User: Which surface does this 70-residue minibinder cover on its target, a bacterial enzyme of the catechol 2,3-dioxygenase-like lactoylglutathione lyase family?

Target: MILDHVSIGVSDLARGRAFYDSVLATLGYARVYDVDIPGQGLVSHGYGAAPEKPEFWIGAYGRLDAALNREGATHLAFVAKCRKDVDAFHAAALQHGGRDNGKPGLRPEYHPTYYGAFAFDPDGNKIEACCHHPE

Starting binder: GNDPNVIILYNAVAELVLPNGDTARVRQLAGVADDEPDKRARVIRIVQAALPPGFRIEAVVMRELARRPR

Structure prediction before any mutation:
Amino acid sequence: MILDHVSIGVSDLARGRAFYDSVLATLGYARVYDVDIPGQGLVSHGYGAAPEKPEFWIGAYGRLDAALNREGATHLAFVAKCRKDVDAFHAAALQHGGRDNGKPGLRPEYHPTYYGAFAFDPDGNKIEACCHHPE
Amino acid sequence: GNDPNVIILYNAVAELVLPNGDTARVRQLAGVADDEPDKRARVIRIVQAALPPGFRIEAVVMRELARRPR
């Protein structure tokens, strides 16, 4: 993996934390890092598969212009171990304030066993979970 | 303990001093093998490895949350 980590902005950290805690847990990832600045409170959270390896971060960096995060400009794809976890990821995203952007299913135009689901988080950040395994 | 097949998960809270003299507090989940000879030193190394250059650890408090197979 050529990325050390990825960081995205959310407009409301508590809302973003509630969304990503639930959604990433479906893939086996946990919130492993919190940063608290005296006088500001919690300012960022790190998530990962291993306790000491936060690979995905959210933070409240002030108000984001929604036009800068246009659909299709960027998105993040999270690794899923199996297809049922892709399904659970998508369901959790919709249950926790996200929006549908592609129901779980095969994407044979990518390759024969690619199985993916797409959503937007509450701030319009595009996310995906995908599994390359046949099951 | 002394079981190489067990990981202890700690909740580590670190008080930090930043390069500009401001303070910060981080909470980090840290996994340590049960057979680690000095678990506190291992947790401190895990916390330090996650910090940007110039950040200084002033204090660490750690609490065991769980144990699981390696």
């Amino acid at each position: 993996m050529i990325l050390d980590h990825v960081s995205i902005g959310v407009s409301d950290l508590a809302r973003g934390r509630a969304f990503y805690d639930s959604v990433l847990a479906t893939l086996g990832y946990a919130r492993v890092y919190d940063v608290d600045i005296p006088g500001q409170g919690l300012v960022s959270h790190g998530y990962g598969a291993a306790p000491e390896k936060p690979e995905f971060w959210i933070g409240a960096y002030g108000r984001l212009d929604a036009a800068l995060n246009r659909e299709g400009a960027t998105h993040l794809a999270f690794v899923a171990k199996c297809r049922k976890d892709v399904d659970a990821f998508h369901a959790a995203a919709l249950q926790h304030g996200g929006r549908d952007n592609g129901k779980p299913g095969l994407r044979p135009e990518y390759h024969p066993t690619y199985y993916g689901a797409f959503a937007f988080d509450p701030d319009g950040n595009k996310i995906e979970a995908c599994c390359h395994h046949p099951e | 303990g002394n079981d190489p097949n067990v990981i202890i998960l700690y909740n580590a809270v670190a008080e930090l001093v930043l390069p500009n003299g401001d303070t910060a507090r981080v909470r980090q989940l840290a996994g340590v093998a049960d057979d680690e000879p000095d678990k506190r030193a291992r947790v401190i190394r895990i916390v330090q490895a996650a910090l940007p250059p110039g950040f200084r650890i002033e204090a660490v408090v750690m609490r065991e949350l769980a144990r699981r197979p390696r």

Model: It covers an exposed strand, roughly Arg31 to Ile37, and a nearby loop around Pro51. The binder's second strand pairs with that strand through backbone hydrogen bonds. All structures and outcomes here are computed predictions, untested by experiment.

User: Binder Arg25, on the second strand, pairs with target Asp36, and Ile46, on the helix, rests against target Glu52. Would R25H with I46R compromise the hold?

Model: Yes, the predicted hold weakens, and the candidate has no reliable placement on the target. Either mutation could be responsible, and the start remains the running best.

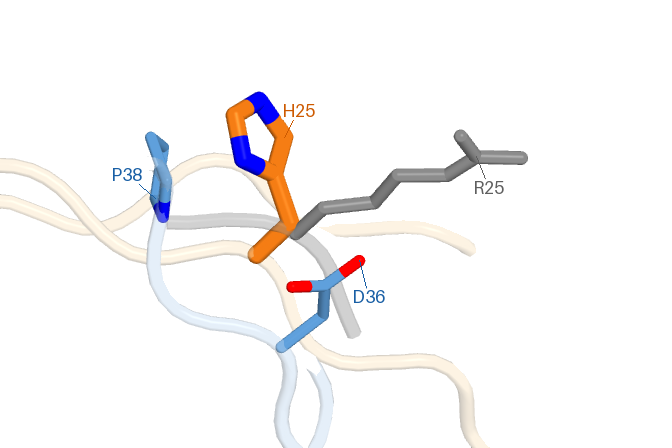
R25H beside target Asp36 and Pro38, with the old side chain gray, the new one orange and target residues blue. The close-ups each come from a single predicted structure, whose polar contacts are dashed; the text counts only contacts that most of the models share.

User: Binder Arg27, mid-strand, lies against target Asp34, pairing with its backbone and forming a salt bridge. It also hydrogen-bonds to the backbone of target Arg31, despite their like charges. Tighter or looser binding after R27W?

Model: Looser, by prediction, with no dependable bound arrangement. Tryptophan is large but uncharged, so losing the salt bridge is a likely cause.

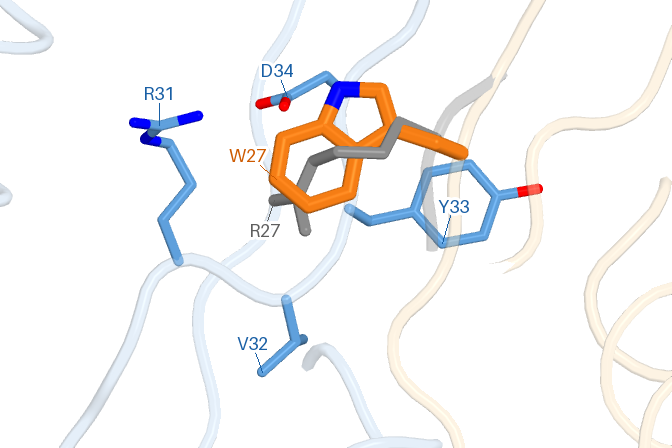
R27W overlaid on the earlier pose, with target Arg31 to Asp34.

User: Binder Leu29 pairs with target Val32 and nestles against Val32 and Pro51. Is L29H favourable together with R25E, opposite target Asp36?

Model: No, it is predicted to be unfavourable, and the new contacts are uncertain. Glutamate may repel Asp36, and histidine may suit the nonpolar patch poorly, but the effects cannot be separated.

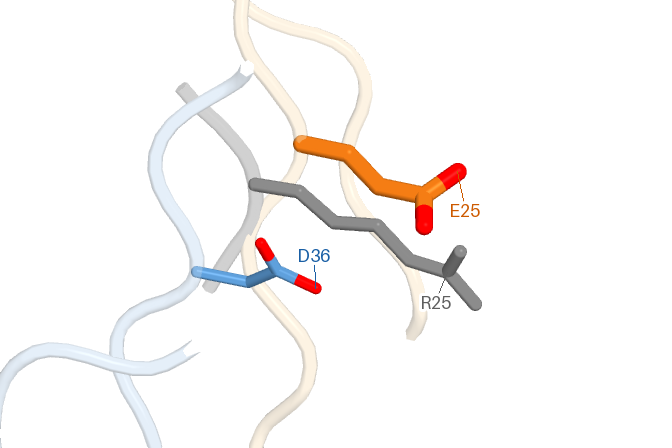
R25E beside target Asp36.

User: Would R27H, at the binder's salt bridge to target Asp34, weaken the hold?

Model: Yes, a weaker hold is expected, and the docking is unresolved. Histidine is shorter than arginine and mostly neutral, so it probably cannot replace that charge pairing.

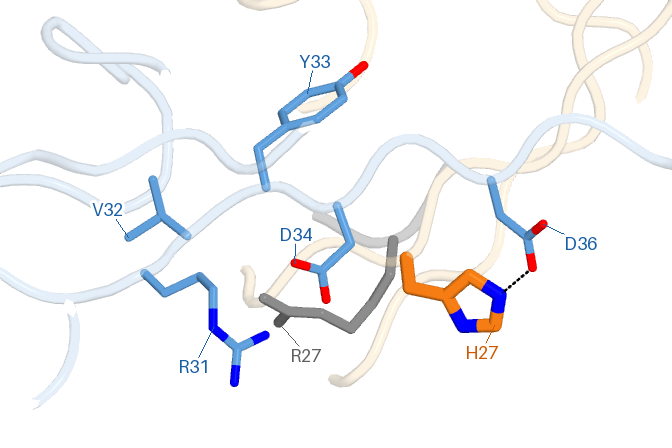
R27H with target Arg31 to Asp34 and Asp36.

User: On the binder's pairing strand, Val26 sits against target Tyr33 and Val35, while Ala30 grazes target Pro51. Tighter or looser after V26I with A30Y?

Model: Looser in the prediction, with no clear placement. Both mutations add bulk that might crowd the paired strands, though neither is tested alone.

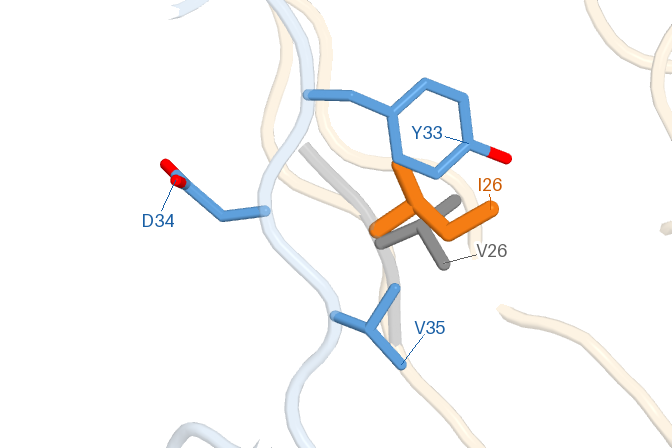
V26I overlaid on the earlier pose, with target Tyr33, Asp34 and Val35.

User: Binder Ala24, early in that strand, only brushes target Asp36, Ile37 and Pro38. Is A24G a favourable change?

Model: No, it is computed to be unfavourable, and the bound position is uncertain. Such faint contacts do not explain the result.

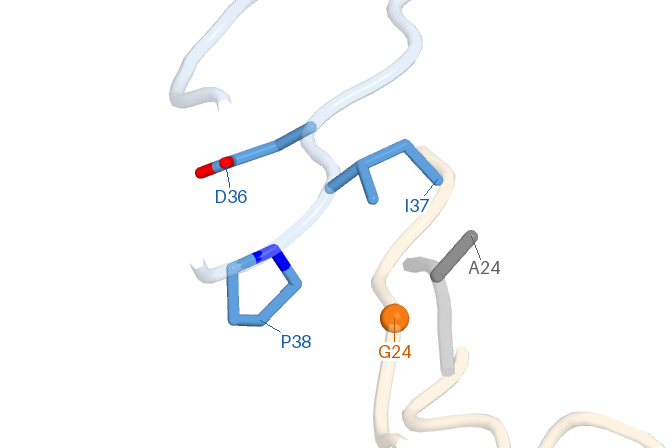
A24G beside target Asp36, Ile37 and Pro38.

User: Binder Leu16, on the first strand, has no consistent contact with the target. Would L16I compromise the hold?

Model: Unlikely; the predicted hold tightens, and this candidate becomes the running best. Ile16 makes no consistent contact either, and binder Val26 loses its packing against target Val35, so the contacts do not explain the gain. Isoleucine branches close to the backbone and favours strands, which might steady the binder's sheet.

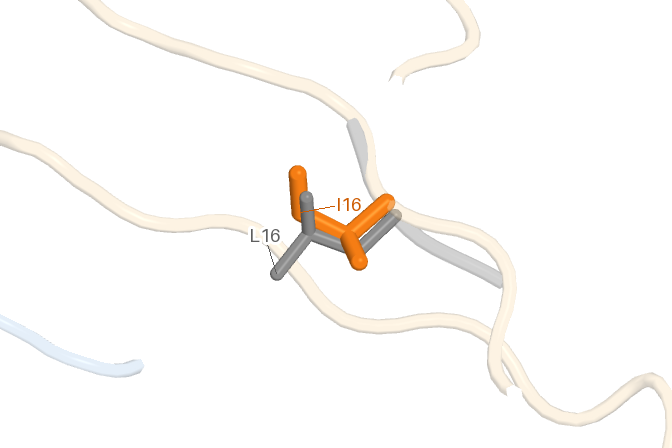
L16I, with no target residue close enough to draw.

User: With Ile16 carried forward, tighter or looser after R27D, replacing the binder arginine that pairs with target Asp34?

Model: Much looser, by prediction, with no trustworthy docking. Aspartate puts a negative charge opposite another, probably turning attraction into repulsion.

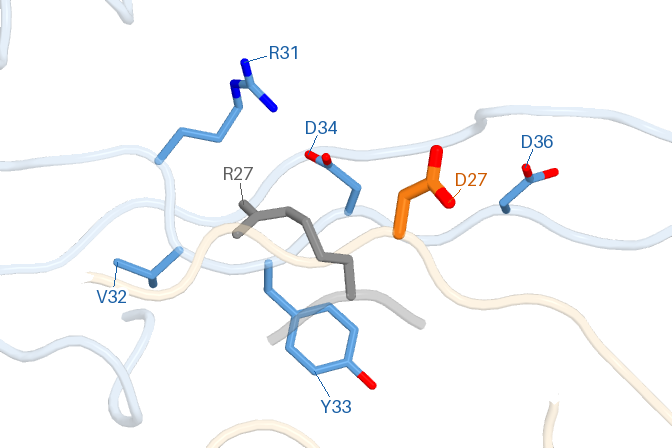
R27D with target Arg31 to Asp34 and Asp36.

User: Binder Leu51, in a loop, skims target Tyr33, and Arg25 still pairs with target Asp36. Is R25V with L51F favourable?

Model: No, the prediction is strongly unfavourable, and the interface is unresolved. Valine removes a charge and phenylalanine adds bulk, but this candidate alone cannot show which matters.

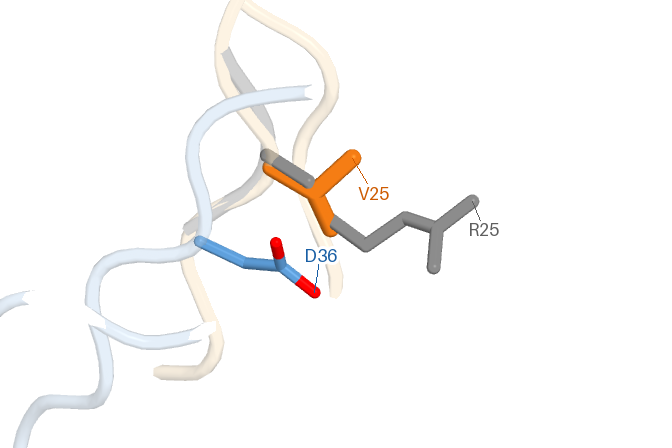
R25V, from the double mutant, beside target Asp36.

User: Would R25V alone, opposite that same aspartate, compromise the hold?

Model: Yes, the predicted hold weakens greatly, again without a reliable placement, so R25V is damaging even without L51F. Valine can make the same backbone bonds, which suggests that the arginine side chain matters too, perhaps through longer-range attraction to the acidic target strand.

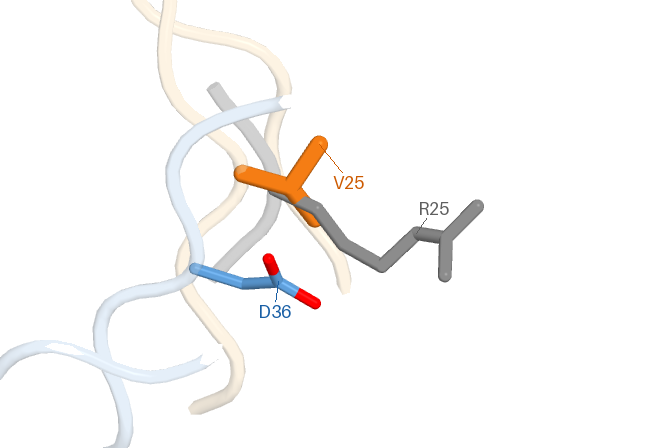
R25V alone beside target Asp36.

User: Binder Arg68, on the third strand, lightly touches target Ala50 and Pro51. Tighter or looser after R68Y?

Model: Far looser, as modelled, and no bound arrangement is convincing. The light contact hardly accounts for so large a loss. A flexible, charged side chain may fit beside this loop better than a rigid ring.

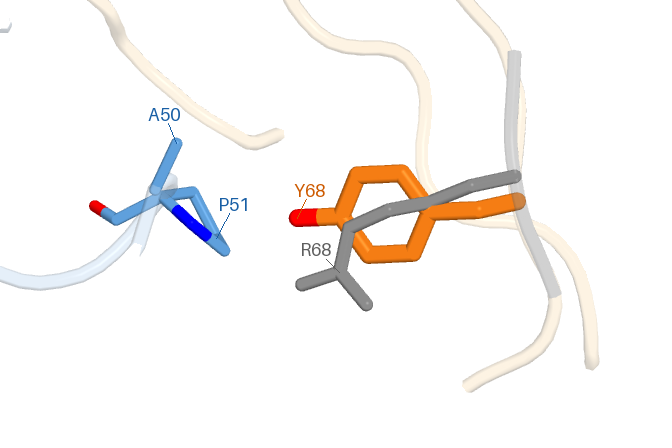
R68Y beside target Ala50 and Pro51.

User: Binder Ala24 brushes target Asp36 to Pro38, and binder Ala30 grazes target Pro51. Is A24G with A30V favourable?

Model: Yes, it is predicted to be favourable, and both mutations join Ile16 in the running best. Gly24 lightly touches Asp36 and Ile37, and Val30 still only grazes Pro51. The gains lie elsewhere: binder Ile16 now meets target Ile37, and binder Leu18 rests against target Ile37 and Gln40.

Removing a methyl group may let the first strand approach, while valine may stiffen the pairing strand. Yet A24G alone fares worse in the starting binder, so any benefit from it seems to depend on Ile16, Val30 or both. Neither new mutation can take sole credit.

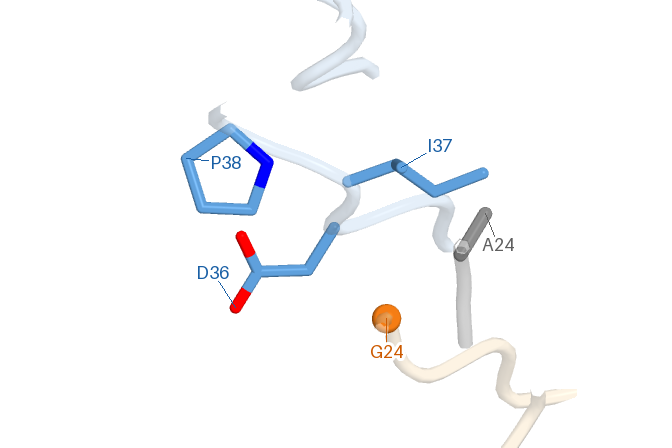
A24G, from the double mutant, beside target Asp36, Ile37 and Pro38.

User: Binder Arg25 pairs with target Asp36, and Arg27 engages target Arg31 and Asp34. Would R25N with R27Y compromise the hold?

Model: Yes, severely, according to the prediction, which leaves the docking uncertain. Removing both positive charges beside the aspartates probably costs attraction, though each mutation's share is unknown.

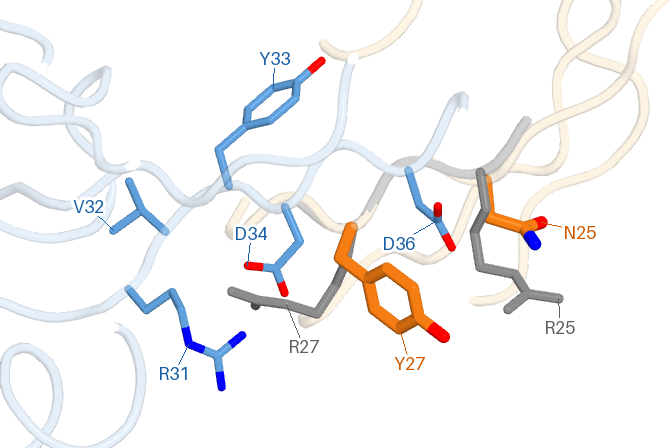
R27Y and R25N overlaid on the earlier pose, with target Arg31 to Asp34 and Asp36.

User: Tighter or looser after R27N alone, at the binder's salt bridge to target Asp34?

Model: Much looser binding is expected, with no dependable placement. Asparagine can form hydrogen bonds but lacks arginine's reach and charge, so polarity alone appears insufficient.

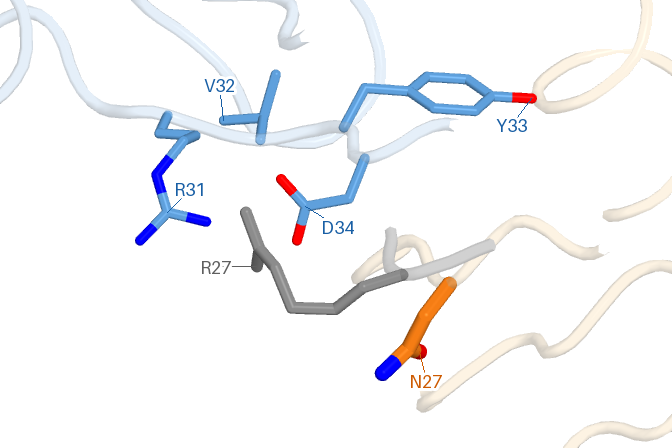
R27N with target Arg31 to Asp34.

User: In the running best, binder Leu29 pairs with target Val32 and leans on its side chain. Is L29R favourable?

Model: No, it is computed to be highly unfavourable, and the new contacts are unclear. Arginine probably spoils a hydrophobic contact and may also be repelled by target Arg31.

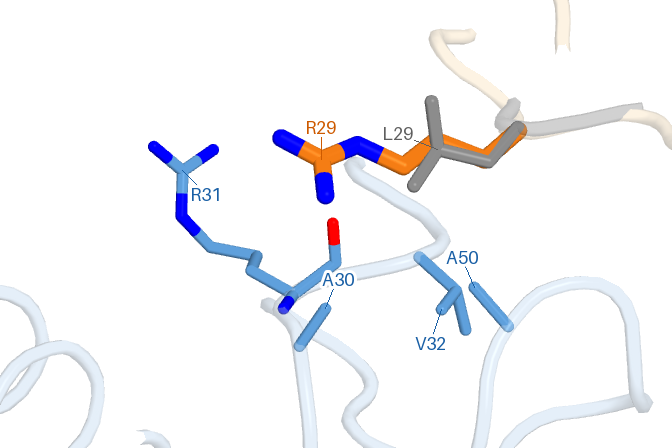
L29R overlaid on the earlier pose, with target Ala30, Arg31, Val32 and Ala50.

User: Binder Phe55, in a loop, only just reaches target Ile37. Would F55W compromise the hold?

Model: Unlikely; the modelled hold tightens, and the running best takes on this mutation. Trp55 now sits against Ile37. Its larger ring system probably closes a gap, adding to the nonpolar cover from binder Ile16 and Leu18.

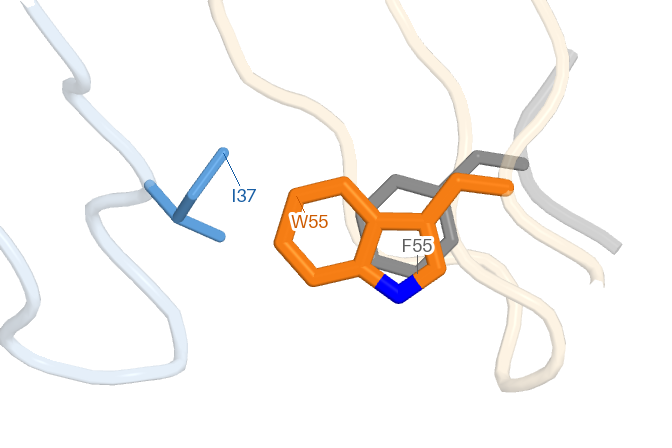
F55W beside target Ile37.

User: Binder Ile16 also lies against target Ile37. Tighter or looser after I16D?

Model: Far looser, by prediction, with no reliable bound position. Aspartate would bring a charge into a hydrophobic cluster, and it may also destabilise the binder's first strand.

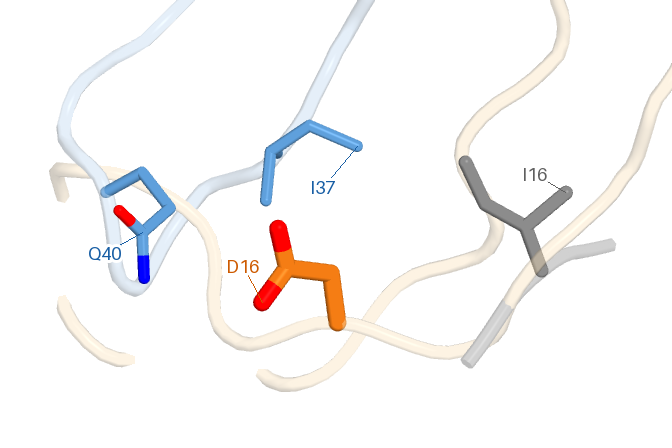
I16D overlaid on the earlier pose, with target Ile37 and Gln40.

User: Which candidate is best overall?

Model: The one carrying L16I, A24G, A30V and F55W. Its predicted binding is far better than that of the start, and its interface is modelled with confidence.

Its sequence: GNDPNVIILYNAVAEIVLPNGDTGRVRQLVGVADDEPDKRARVIRIVQAALPPGWRIEAVVMRELARRPR

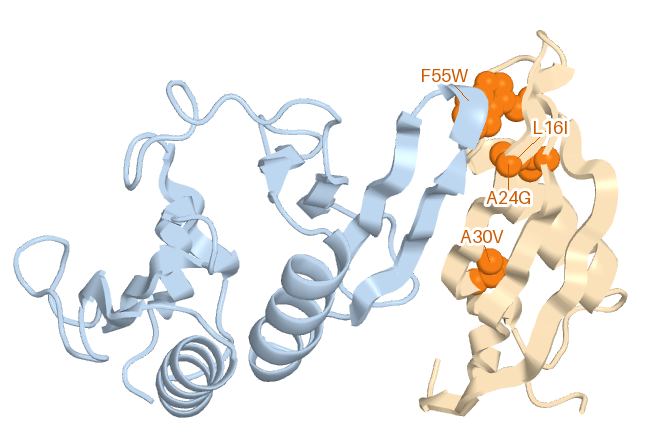
The whole final complex, with the target pale blue, the binder pale orange and side chains that differ from the start as orange spheres.

User: What does this target want from a binder?

Model: The predictions favour a strand that pairs with the target's own, with binder Arg25, Arg27 and Leu29 opposite target Asp36, Asp34 and Val32. Long, positive side chains appear to suit the aspartates, and a nonpolar one suits the valine. Alongside, binder Val26, Gln28 and Ala50 gather around target Tyr33.

They also favour hydrophobic cover for target Ile37, supplied by binder Ile16, Leu18 and the large ring of Trp55. Nearby, target Gln40 touches binder Leu18 and hydrogen-bonds to binder Asp22. At the other end, binder Leu9 meets target Pro51, and binder Arg68 hydrogen-bonds to the backbone of target Ala50.

The predictions argue against neutral or acidic replacements for binder Arg25 and Arg27, aspartate at position 16, arginine at 29 and tyrosine at 68. Glycine at 24 is favoured only in the company of Ile16 and Val30, so those residues are best kept together.